# Design review: a minibinder for a DUF1844 domain-containing protein

The target was a DUF1844 domain-containing protein from the Cyanobacteriota/Melainabacteria group.

Target sequence: MRNDSDTNIAVPIAQDRLQGLEQELLAAETKYGLQSGEAGLALMALVEFLQTRPGNEERIKRLNERIDEIYEIYKAACEE

Starting binder sequence: MERREAIERLKRQIERLIRLFAEGNVEEAREEIEEQPLELMTDEEVREAFYETMTLIIEDYRGSMSPEQYEELIRVLFELFRRFRERRERRQ

Structure prediction before any mutation:
């Protein structure tokens, strides 16, 4: 379980989770579109993860802006 | 200890909500989301697990409900996220 002397042993749990979240975002963007609801959910997961780490305030702000843009598209379509 | 139990309960709540949407019980699902205590999600790790879980499982449910139901589920999740963000900013 903790017998990792290879290059992967240097990957902290937080970094492994971040990489997975970024891969999910890229997959959602590729499969469903940059403005898709699925991309929005992946953006939300990234925001919540990054808020527990220092030094990410600018990135969090940009991600929240993307989330709000997608929400506005959903809301505008509903209001017709 | 207790945090792990809270995460497991949250995971089960999420799965139940998705099943309610898939069964067409939208009013019941909306009511459960609105009654879900925000205090349960004030813990950073619980909230992080919630969104991570949603990202992983949402695709599994895309095919088990109508496109309209799926979009409604996503819209509700967006509204929930924005409510948490607003409460955090309003807390002065």
């Amino acid at each position: 379980m903790r017998n990792d002397s290879d290059t992967n042993i240097a990957v902290p749990i937080a970094q492994d989770r971040l990489q997975g979240l970024e891969q999910e975002l890229l997959a959602a963007e590729t499969k469903y579109g940059l403005q898709s609801g699925e991309a929005g959910l992946a953006l939300m997961a990234l925001v919540e993860f990054l808020q527990t780490r220092p030094g990410n305030e600018e990135r969090i702000k940009r991600l929240n802006e993307r989330i709000d843009e997608i929400y506005e598209i959903y809301k505008a379509a509903c209001e017709e | 200890m207790e945090r792990r139990e809270a995460i497991e309960r949250l995971k089960r709540q999420i799965e139940r909500l998705i099943r309610l949407f898939a069964e067409g019980n939208v009013e019941e699902a909306r009511e459960e989301i609105e009654e879900q205590p925000l205090e349960l999600m004030t813990d950073e790790e619980v909230r992080e697990a919630f969104y991570e879980t949603m990202t992983l499982i949402i695709e599994d449910y895309r095919g088990s409900m109508s496109p309209e139901q799926y979009e409604e589920l996503i819209r509700v999740l967006f509204e929930l996220f924005r409510r948490f963000r607003e409460r955090r900013e309003r807390r002065q």

Every structure and every statement about binding here comes from computation rather than experiment.

Step 1. The substitutions p.Glu48Ile and p.Thr55Tyr both fell in the binder's third helix. Its Glu48 had formed a salt bridge with target Arg17 and rested on Phe49, while its Thr55 had touched target Ala42 and hydrogen-bonded to the Leu41 backbone. The modelled interaction got stronger, and the variant became the current lead. Ile48 lay against target Glu48 and Phe49, and Tyr55 reached target Glu24, Ala28 and Glu38, hydrogen-bonding to the Ala28 backbone. Binder Glu59 also gained a salt bridge to target Lys31. Broader packing probably outweighed the lost Arg17 pairing, though neither substitution was tested alone.

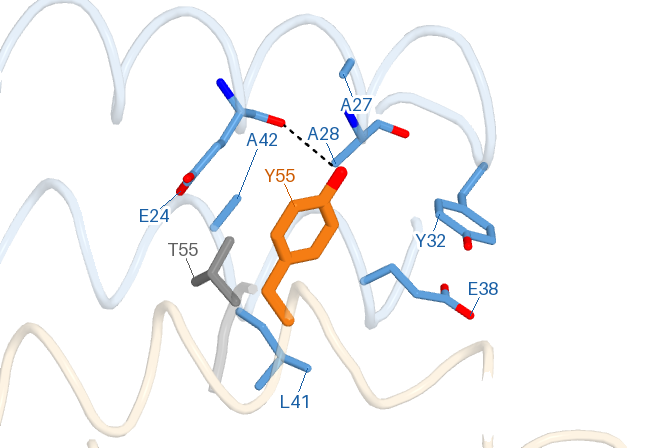
The p.Thr55Tyr site near target Glu24, Ala28, Glu38 and Leu41, with the old side chain gray, the new one orange and target residues blue. Throughout, dashed lines are the polar contacts of just the one model drawn; the text counts only contacts that most of the models share.

Step 2. Next came p.Glu59Gln and, in the fourth helix, p.Phe78Trp. Binder Glu59 had engaged target Lys31 and Tyr32, and binder Phe78 had sat among target Gly37, Gly40, Met44, Ile67, Ile70 and Tyr71. The result was a large predicted loss, and the pair was dropped. No reliable binding arrangement emerged. Tryptophan may have been too bulky for that hollow, and glutamine could not keep the salt bridge.

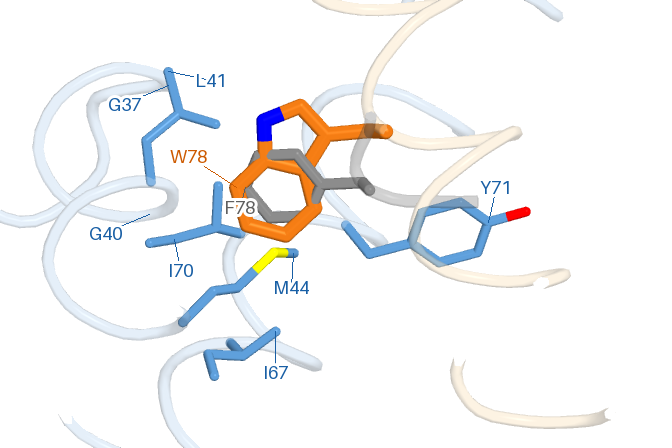
The p.Phe78Trp site among target Gly37, Gly40, Met44, Ile67, Ile70 and Tyr71.

Step 3. This step combined p.Glu44Asp, p.Arg47Glu, p.Arg62Val and p.Glu71Gln. The original binder residues had met target Thr52, Glu48, Glu38 and Tyr74, respectively, both arginines through salt bridges. The variant underperformed badly in silico and was set aside. Its placement on the target was uncertain. Removing two positive partners for target glutamates, and making one of them negative, was a plausible cause.

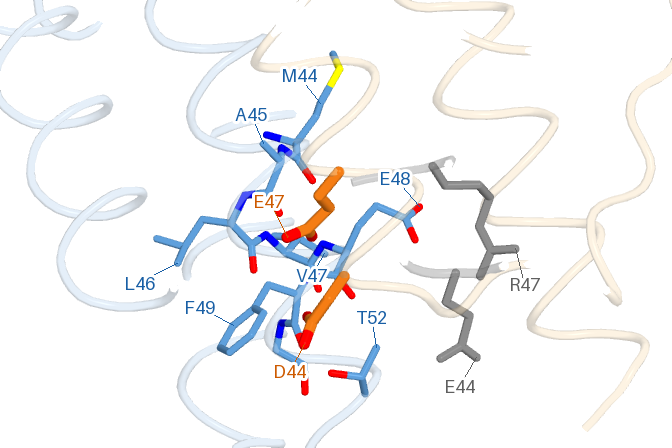
The p.Arg47Glu and p.Glu44Asp sites near target Glu48 and Thr52, with the variant overlaid on the earlier pose.

Step 4. Two binder side chains were shortened by p.Ile48Val and p.Glu52Ala. Ile48 had packed against target Glu48 and Phe49, while Glu52 had paired with target Arg17 and touched Leu21 and the like-charged Glu24. The modelled interaction became much weaker, so the current lead stayed. Neither new residue held a consistent contact, and binder Tyr55 and Glu79 lost their packing on target Glu24 and Tyr71, respectively. The smaller side chains probably could not span the gap.

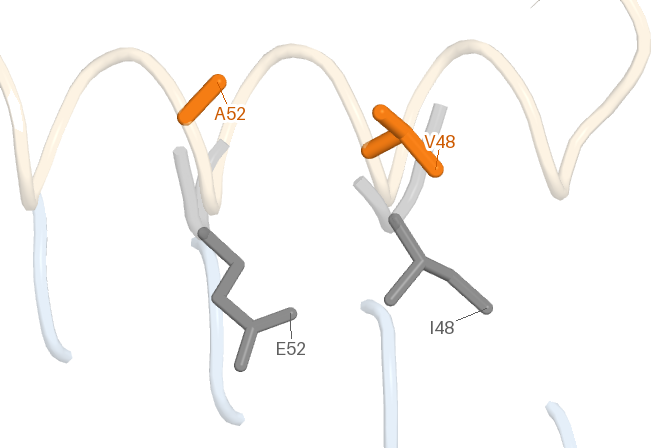
The p.Ile48Val and p.Glu52Ala sites, with the old binder overlaid on the new pose and no target residue near enough to draw.

Step 5. The binder received p.Leu56Val and p.Arg85Ser. Its Leu56 had only grazed target Glu24, whereas its Arg85 had made a hydrogen bond to target Asn64 and a salt bridge to Asp68. A large predicted loss followed, and neither was kept. Both replacements lacked a stable contact, and new interactions elsewhere, including binder Glu45 with target Arg17, did not compensate. The likelier cause was serine, which has neither arginine's reach nor its charge.

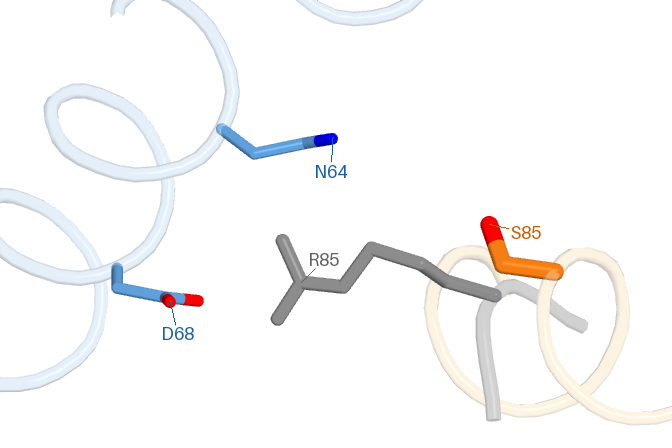
The p.Arg85Ser site beside target Asn64 and Asp68.

Step 6. Here p.Tyr55Glu accompanied p.Phe78Trp. Binder Tyr55 had covered target Glu24, Ala28 and Glu38, and binder Phe78 had occupied the hollow by target Met44 and Ile70. In silico, this variant fell far below the current lead and was discarded. It could not be positioned with confidence. A glutamate between target glutamates would be expected to repel them, although tryptophan, now present in two large losses, was also suspect.

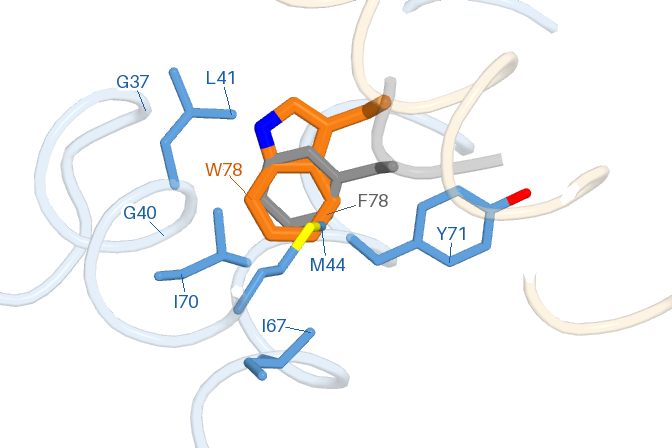
The p.Phe78Trp site with target Gly40, Leu41, Met44, Ile70 and Tyr71.

Step 7. The substitutions were p.Glu45Tyr and p.Arg75Gly. Binder Glu45 had made no lasting contact, and binder Arg75 had leaned on target Tyr74. Predicted binding was essentially unchanged, and the current lead was retained. Tyr45 found no regular partner, while Gly75 just brushed target Tyr71 and Tyr74. Both positions appeared peripheral in this design.

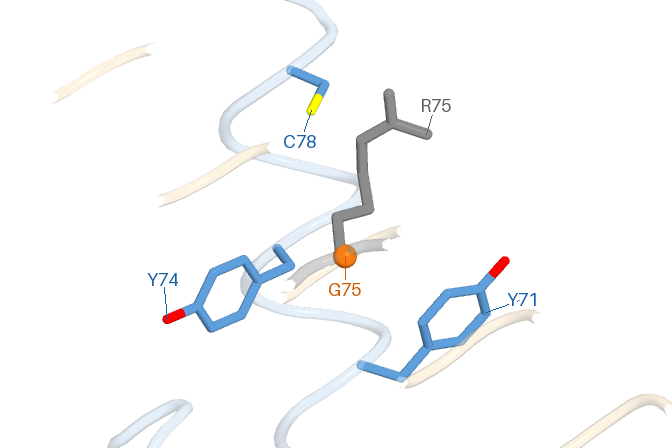
The p.Arg75Gly site near target Tyr71, Tyr74 and Cys78.

Step 8. The fourth helix took p.Tyr70Leu and p.Glu79Ala. Binder Tyr70 had packed against target Glu38 and hydrogen-bonded to it, and binder Glu79 had rested on target Tyr71. The modelled interaction weakened sharply, and the variant was abandoned. No dependable pose was found. Leucine lacks the hydroxyl that bonded to target Glu38, a possible explanation, though the shortening at binder position 79 could also have mattered.

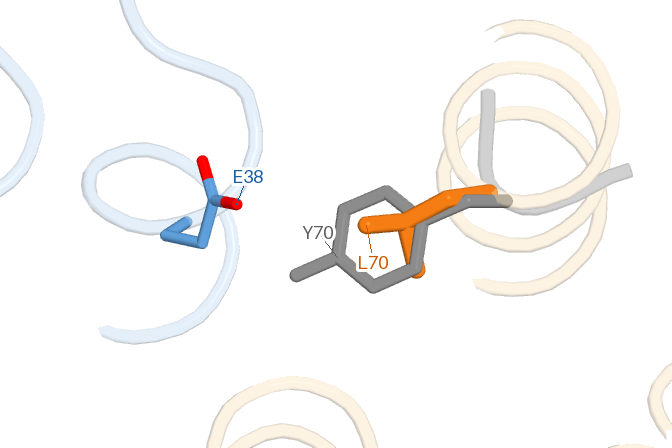
The p.Tyr70Leu site beside target Glu38, with the variant superimposed on the earlier pose.

Step 9. The same helix received p.Ile74His, p.Leu77Met, p.Phe78Leu and p.Glu79Asp. Binder Ile74 had touched target Gly37 and Tyr74, and binder Leu77 and Glu79 had touched target Leu41 and Tyr71, respectively. Binder Phe78 had filled the hollow by target Met44. Together they produced a large predicted gain and became part of the current lead. His74 added contacts with target Glu38 and Leu41, Met77 stayed on Leu41, and Asp79 hydrogen-bonded to target Tyr71. Leu78 settled against target Met44, Ile70, Tyr71 and Tyr74, and binder Glu45 paired with target Arg17. A smaller hydrophobic residue with polar neighbours may have seated the helix better, but the contributions could not be separated.

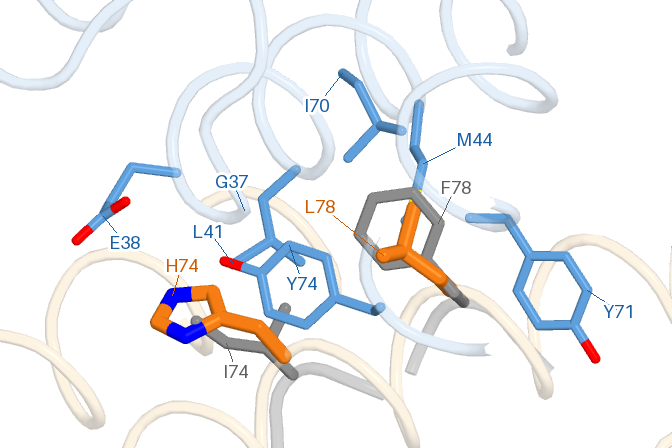
The p.Phe78Leu and p.Ile74His sites among target Gly37, Glu38, Leu41, Met44, Ile70, Tyr71 and Tyr74.

Step 10. Two binder glutamates changed through p.Glu52Gln and p.Glu71Thr. Glu52 had paired with target Arg17 and touched Leu21 but lay close to the negative Glu24, and Glu71 had packed on target Tyr74. The variant outperformed the current lead in silico and replaced it. Gln52 hydrogen-bonded to target Glu24, while Thr71 kept the Tyr74 contact. Glutamine probably relieved repulsion while preserving the reach that alanine had lacked, though threonine may have contributed.

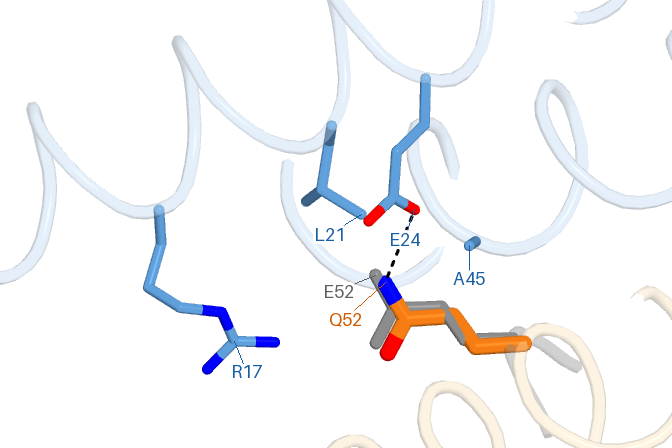
The p.Glu52Gln site near target Arg17, Leu21, Glu24 and Ala45.

Step 11. This variant carried p.Tyr55Leu, p.Leu78Val, p.Phe81Ile and p.Arg85Lys. Binder Tyr55 had lain on target Ala28, Glu38 and Leu41, and binder Leu78 in the Met44 hollow. Binder Phe81 had covered target Met44, Val47, Glu48 and Ile67, and binder Arg85 had held target Asn64 and Asp68. The predicted loss was large, and none was adopted. The binder had no convincing placement. Although each substitution looked mild, shrinking several central side chains together probably left the interface underfilled.

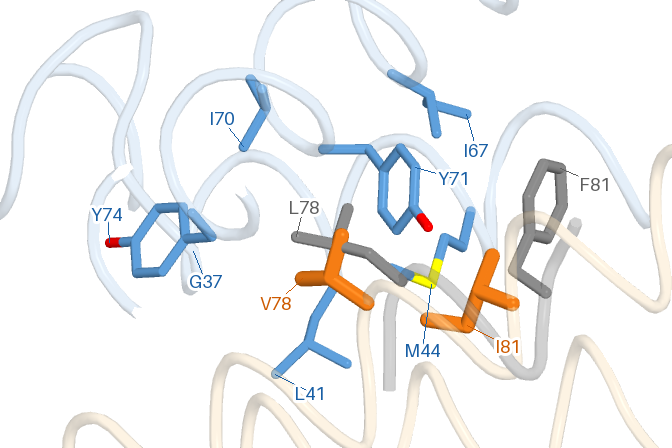
The p.Leu78Val and p.Phe81Ile sites near target Met44, Ile67, Ile70 and Tyr71, with the variant overlaid on the earlier pose.

Step 12. Phenylalanine entered twice, as p.Tyr70Phe and p.Met77Phe. Binder Tyr70 had hydrogen-bonded to target Glu38, and binder Met77 had rested on target Leu41. The modelled interaction got far weaker, leaving the current lead in place. Phe77 still met target Leu41, but Phe70 scarcely reached Glu38, and binder Ile48 lost target Ala45. As in step 8, the missing hydroxyl was a reasonable suspect, though a rigid ring at binder position 77 might also have disturbed the fit.

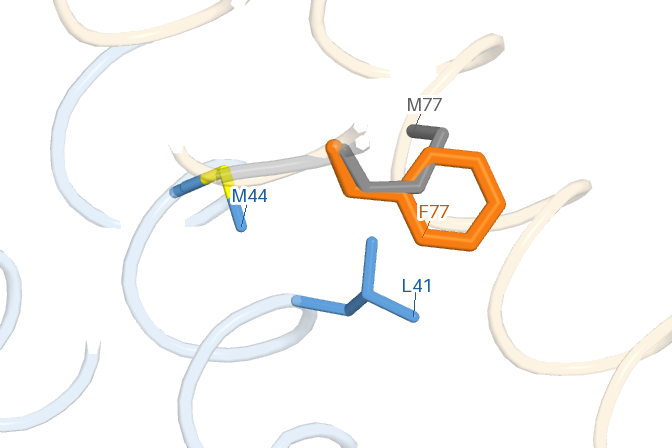
The p.Met77Phe site beside target Leu41 and Met44.

Step 13. The binder was given p.Glu45Ala, p.Glu59Asp, p.His74Leu and p.Arg75Tyr. Its Glu45 had paired with target Arg17, and its Glu59 had engaged target Lys31 and Tyr32. Its His74 had touched target Gly37, Glu38 and Tyr74, and its Arg75 had lain along target Tyr74, Lys75 and Cys78. The set heavily underperformed in silico and was rejected. Asp59 kept its partners and Tyr75 added target Tyr71, but Ala45 gave up the salt bridge and Leu74 exchanged target Glu38 for Leu41. Those lost polar partners may have mattered, although the Arg17 pairing had formed only since step 9 in the current lead.

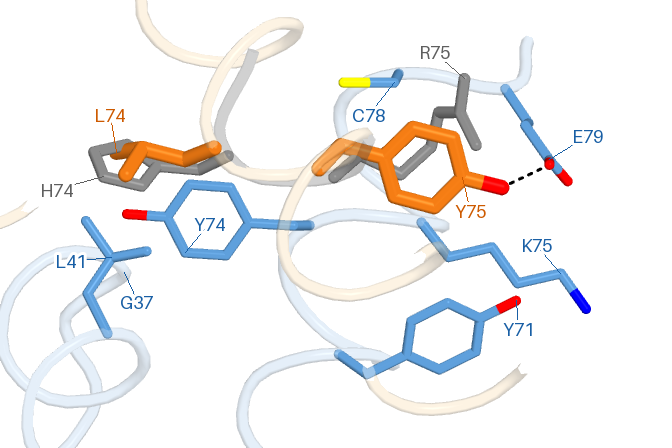
The p.Arg75Tyr and p.His74Leu sites near target Gly37, Leu41, Tyr71, Tyr74, Lys75 and Cys78.

Step 14. The next pair was p.Ile58Leu and p.Glu72Asn. Binder Ile58 had been in marginal contact with target Leu41, and binder Glu72 had packed on target Cys78. There was no appreciable predicted change, so the pair was not carried forward. Both replacements reproduced the old contacts, and a hydrogen bond from binder Asp79 to target Tyr71 reappeared without evident benefit. These edge positions seemed to tolerate modest changes.

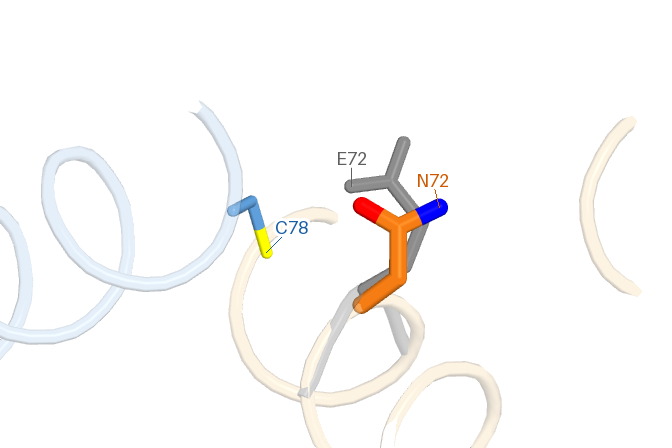
The p.Glu72Asn site beside target Cys78.

Step 15. This step introduced p.Ile48Phe and p.Arg75Ile. Binder Ile48 had sat on target Ala45, Glu48 and Phe49, and binder Arg75 on target Tyr74, Lys75 and Cys78. The outcome was a large predicted loss, and the current lead stood. Phe48 additionally reached target Arg17 and Leu21, while Ile75 lost target Lys75. Binder Gln52 lost its hydrogen bond to target Glu24, and binder Glu72 left target Cys78. Since glycine had earlier been tolerated at binder position 75, crowding by phenylalanine was a plausible but unproven cause.

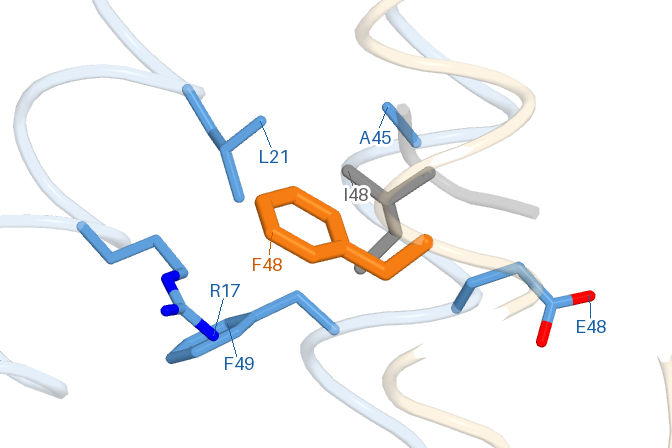
The p.Ile48Phe site among target Arg17, Leu21, Ala45, Glu48 and Phe49.

Step 16. The substitutions p.Met54Asn, p.Phe81Met, p.Arg82Glu and p.Arg85Tyr came together. Binder Met54 had skimmed target Leu41, binder Phe81 had covered the patch around target Val47 and Ile67, and both binder arginines had formed salt bridges with target Asp68. The modelled interaction was much weaker, and the set was dropped. No trustworthy complex resulted. Target Asp68 would have lost both positive partners and faced a glutamate, which may have compounded the loss of the aromatic ring at binder position 81.

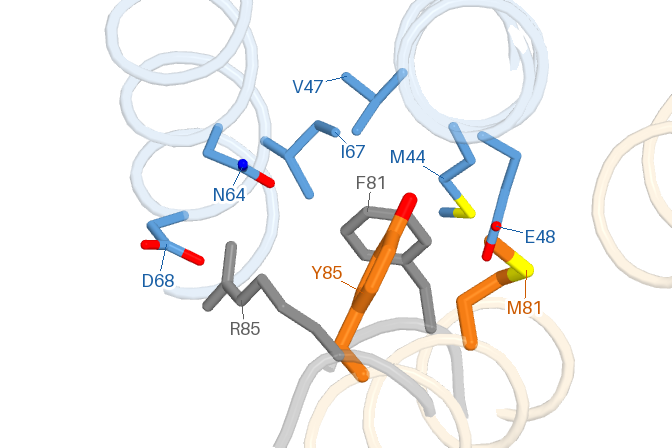
The p.Phe81Met and p.Arg85Tyr sites near target Met44, Val47, Asn64, Ile67 and Asp68, with the variant superimposed on the earlier pose.

Step 17. The binder took p.Glu45Asp, p.Gln52Leu, p.Thr71Asp and p.Phe81Asp. Its Glu45, Gln52 and Thr71 had met target Arg17, Glu24 and Tyr74, respectively, and its Phe81 had packed on target Met44, Val47, Glu48 and Ile67. The variant underperformed by a wide margin in silico and was not kept. Its binding mode was unresolved. Aspartate would have put a charge on a largely hydrophobic patch beside target Glu48, and leucine could not hydrogen-bond to Glu24, so either might explain the result.

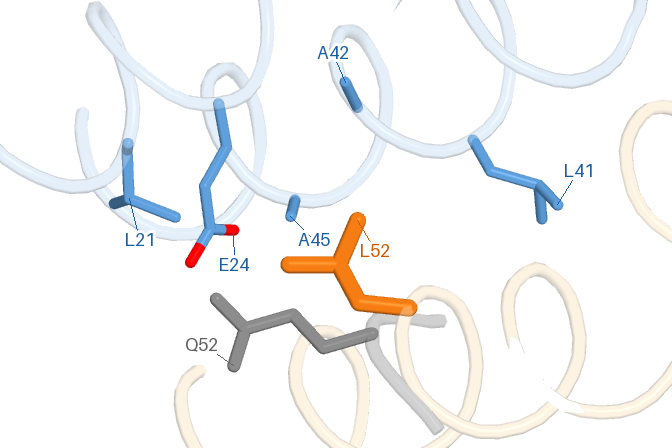
The p.Gln52Leu site near target Leu21, Glu24 and Ala45, with the variant overlaid on the earlier pose.

The best design overall was the one from step 10, which carried p.Glu48Ile, p.Glu52Gln, p.Thr55Tyr, p.Glu71Thr, p.Ile74His, p.Leu77Met, p.Phe78Leu and p.Glu79Asp. It showed a large predicted gain over the start and had a confidently modelled interface.

Final binder sequence: MERREAIERLKRQIERLIRLFAEGNVEEAREEIEEQPLELMTDEEVRIAFYQTMYLIIEDYRGSMSPEQYTELHRVMLDLFRRFRERRERRQ

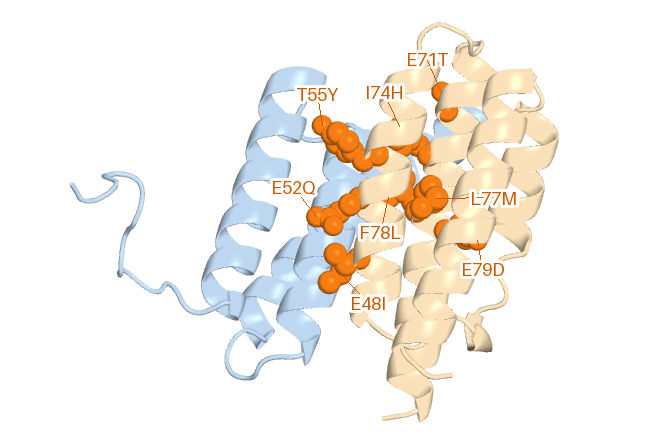
The final complex, with the target pale blue, the binder pale orange and side chains that differ from the start shown as orange spheres.

The predictions favored well-fitted packing by the binder's third and fourth helices, though position-level preferences remain inferences because substitutions always came in groups. Binder Leu78 and Phe81 covered the hydrophobic surface around target Met44, Val47, Ile67 and Ile70, and binder Met77 lay on target Leu41. Binder Ile48 and the unchanged Tyr51 covered target Ala45 and its neighbours, while binder Tyr55 spanned target Ala28, Glu38 and Leu41.

Around that core, the predictions favored matched polar partners. Binder Arg82 and Arg85 served target Asp68, and binder Arg47 and Arg88 served target Glu48. Target Glu38 was met by binder Arg62, His74 and the hydroxyl of Tyr70. Neutral binder Gln52 suited target Glu24, and binder Glu45 and Glu59 faced target Arg17 and Lys31.

The predictions disfavored variants that put acids near target acids, removed the Tyr70 hydroxyl or shrank several core residues at once. They also disfavored those with tryptophan at binder position 78 or phenylalanine at 48 or 77, so bulk or extra contact alone was no guide to a predicted gain.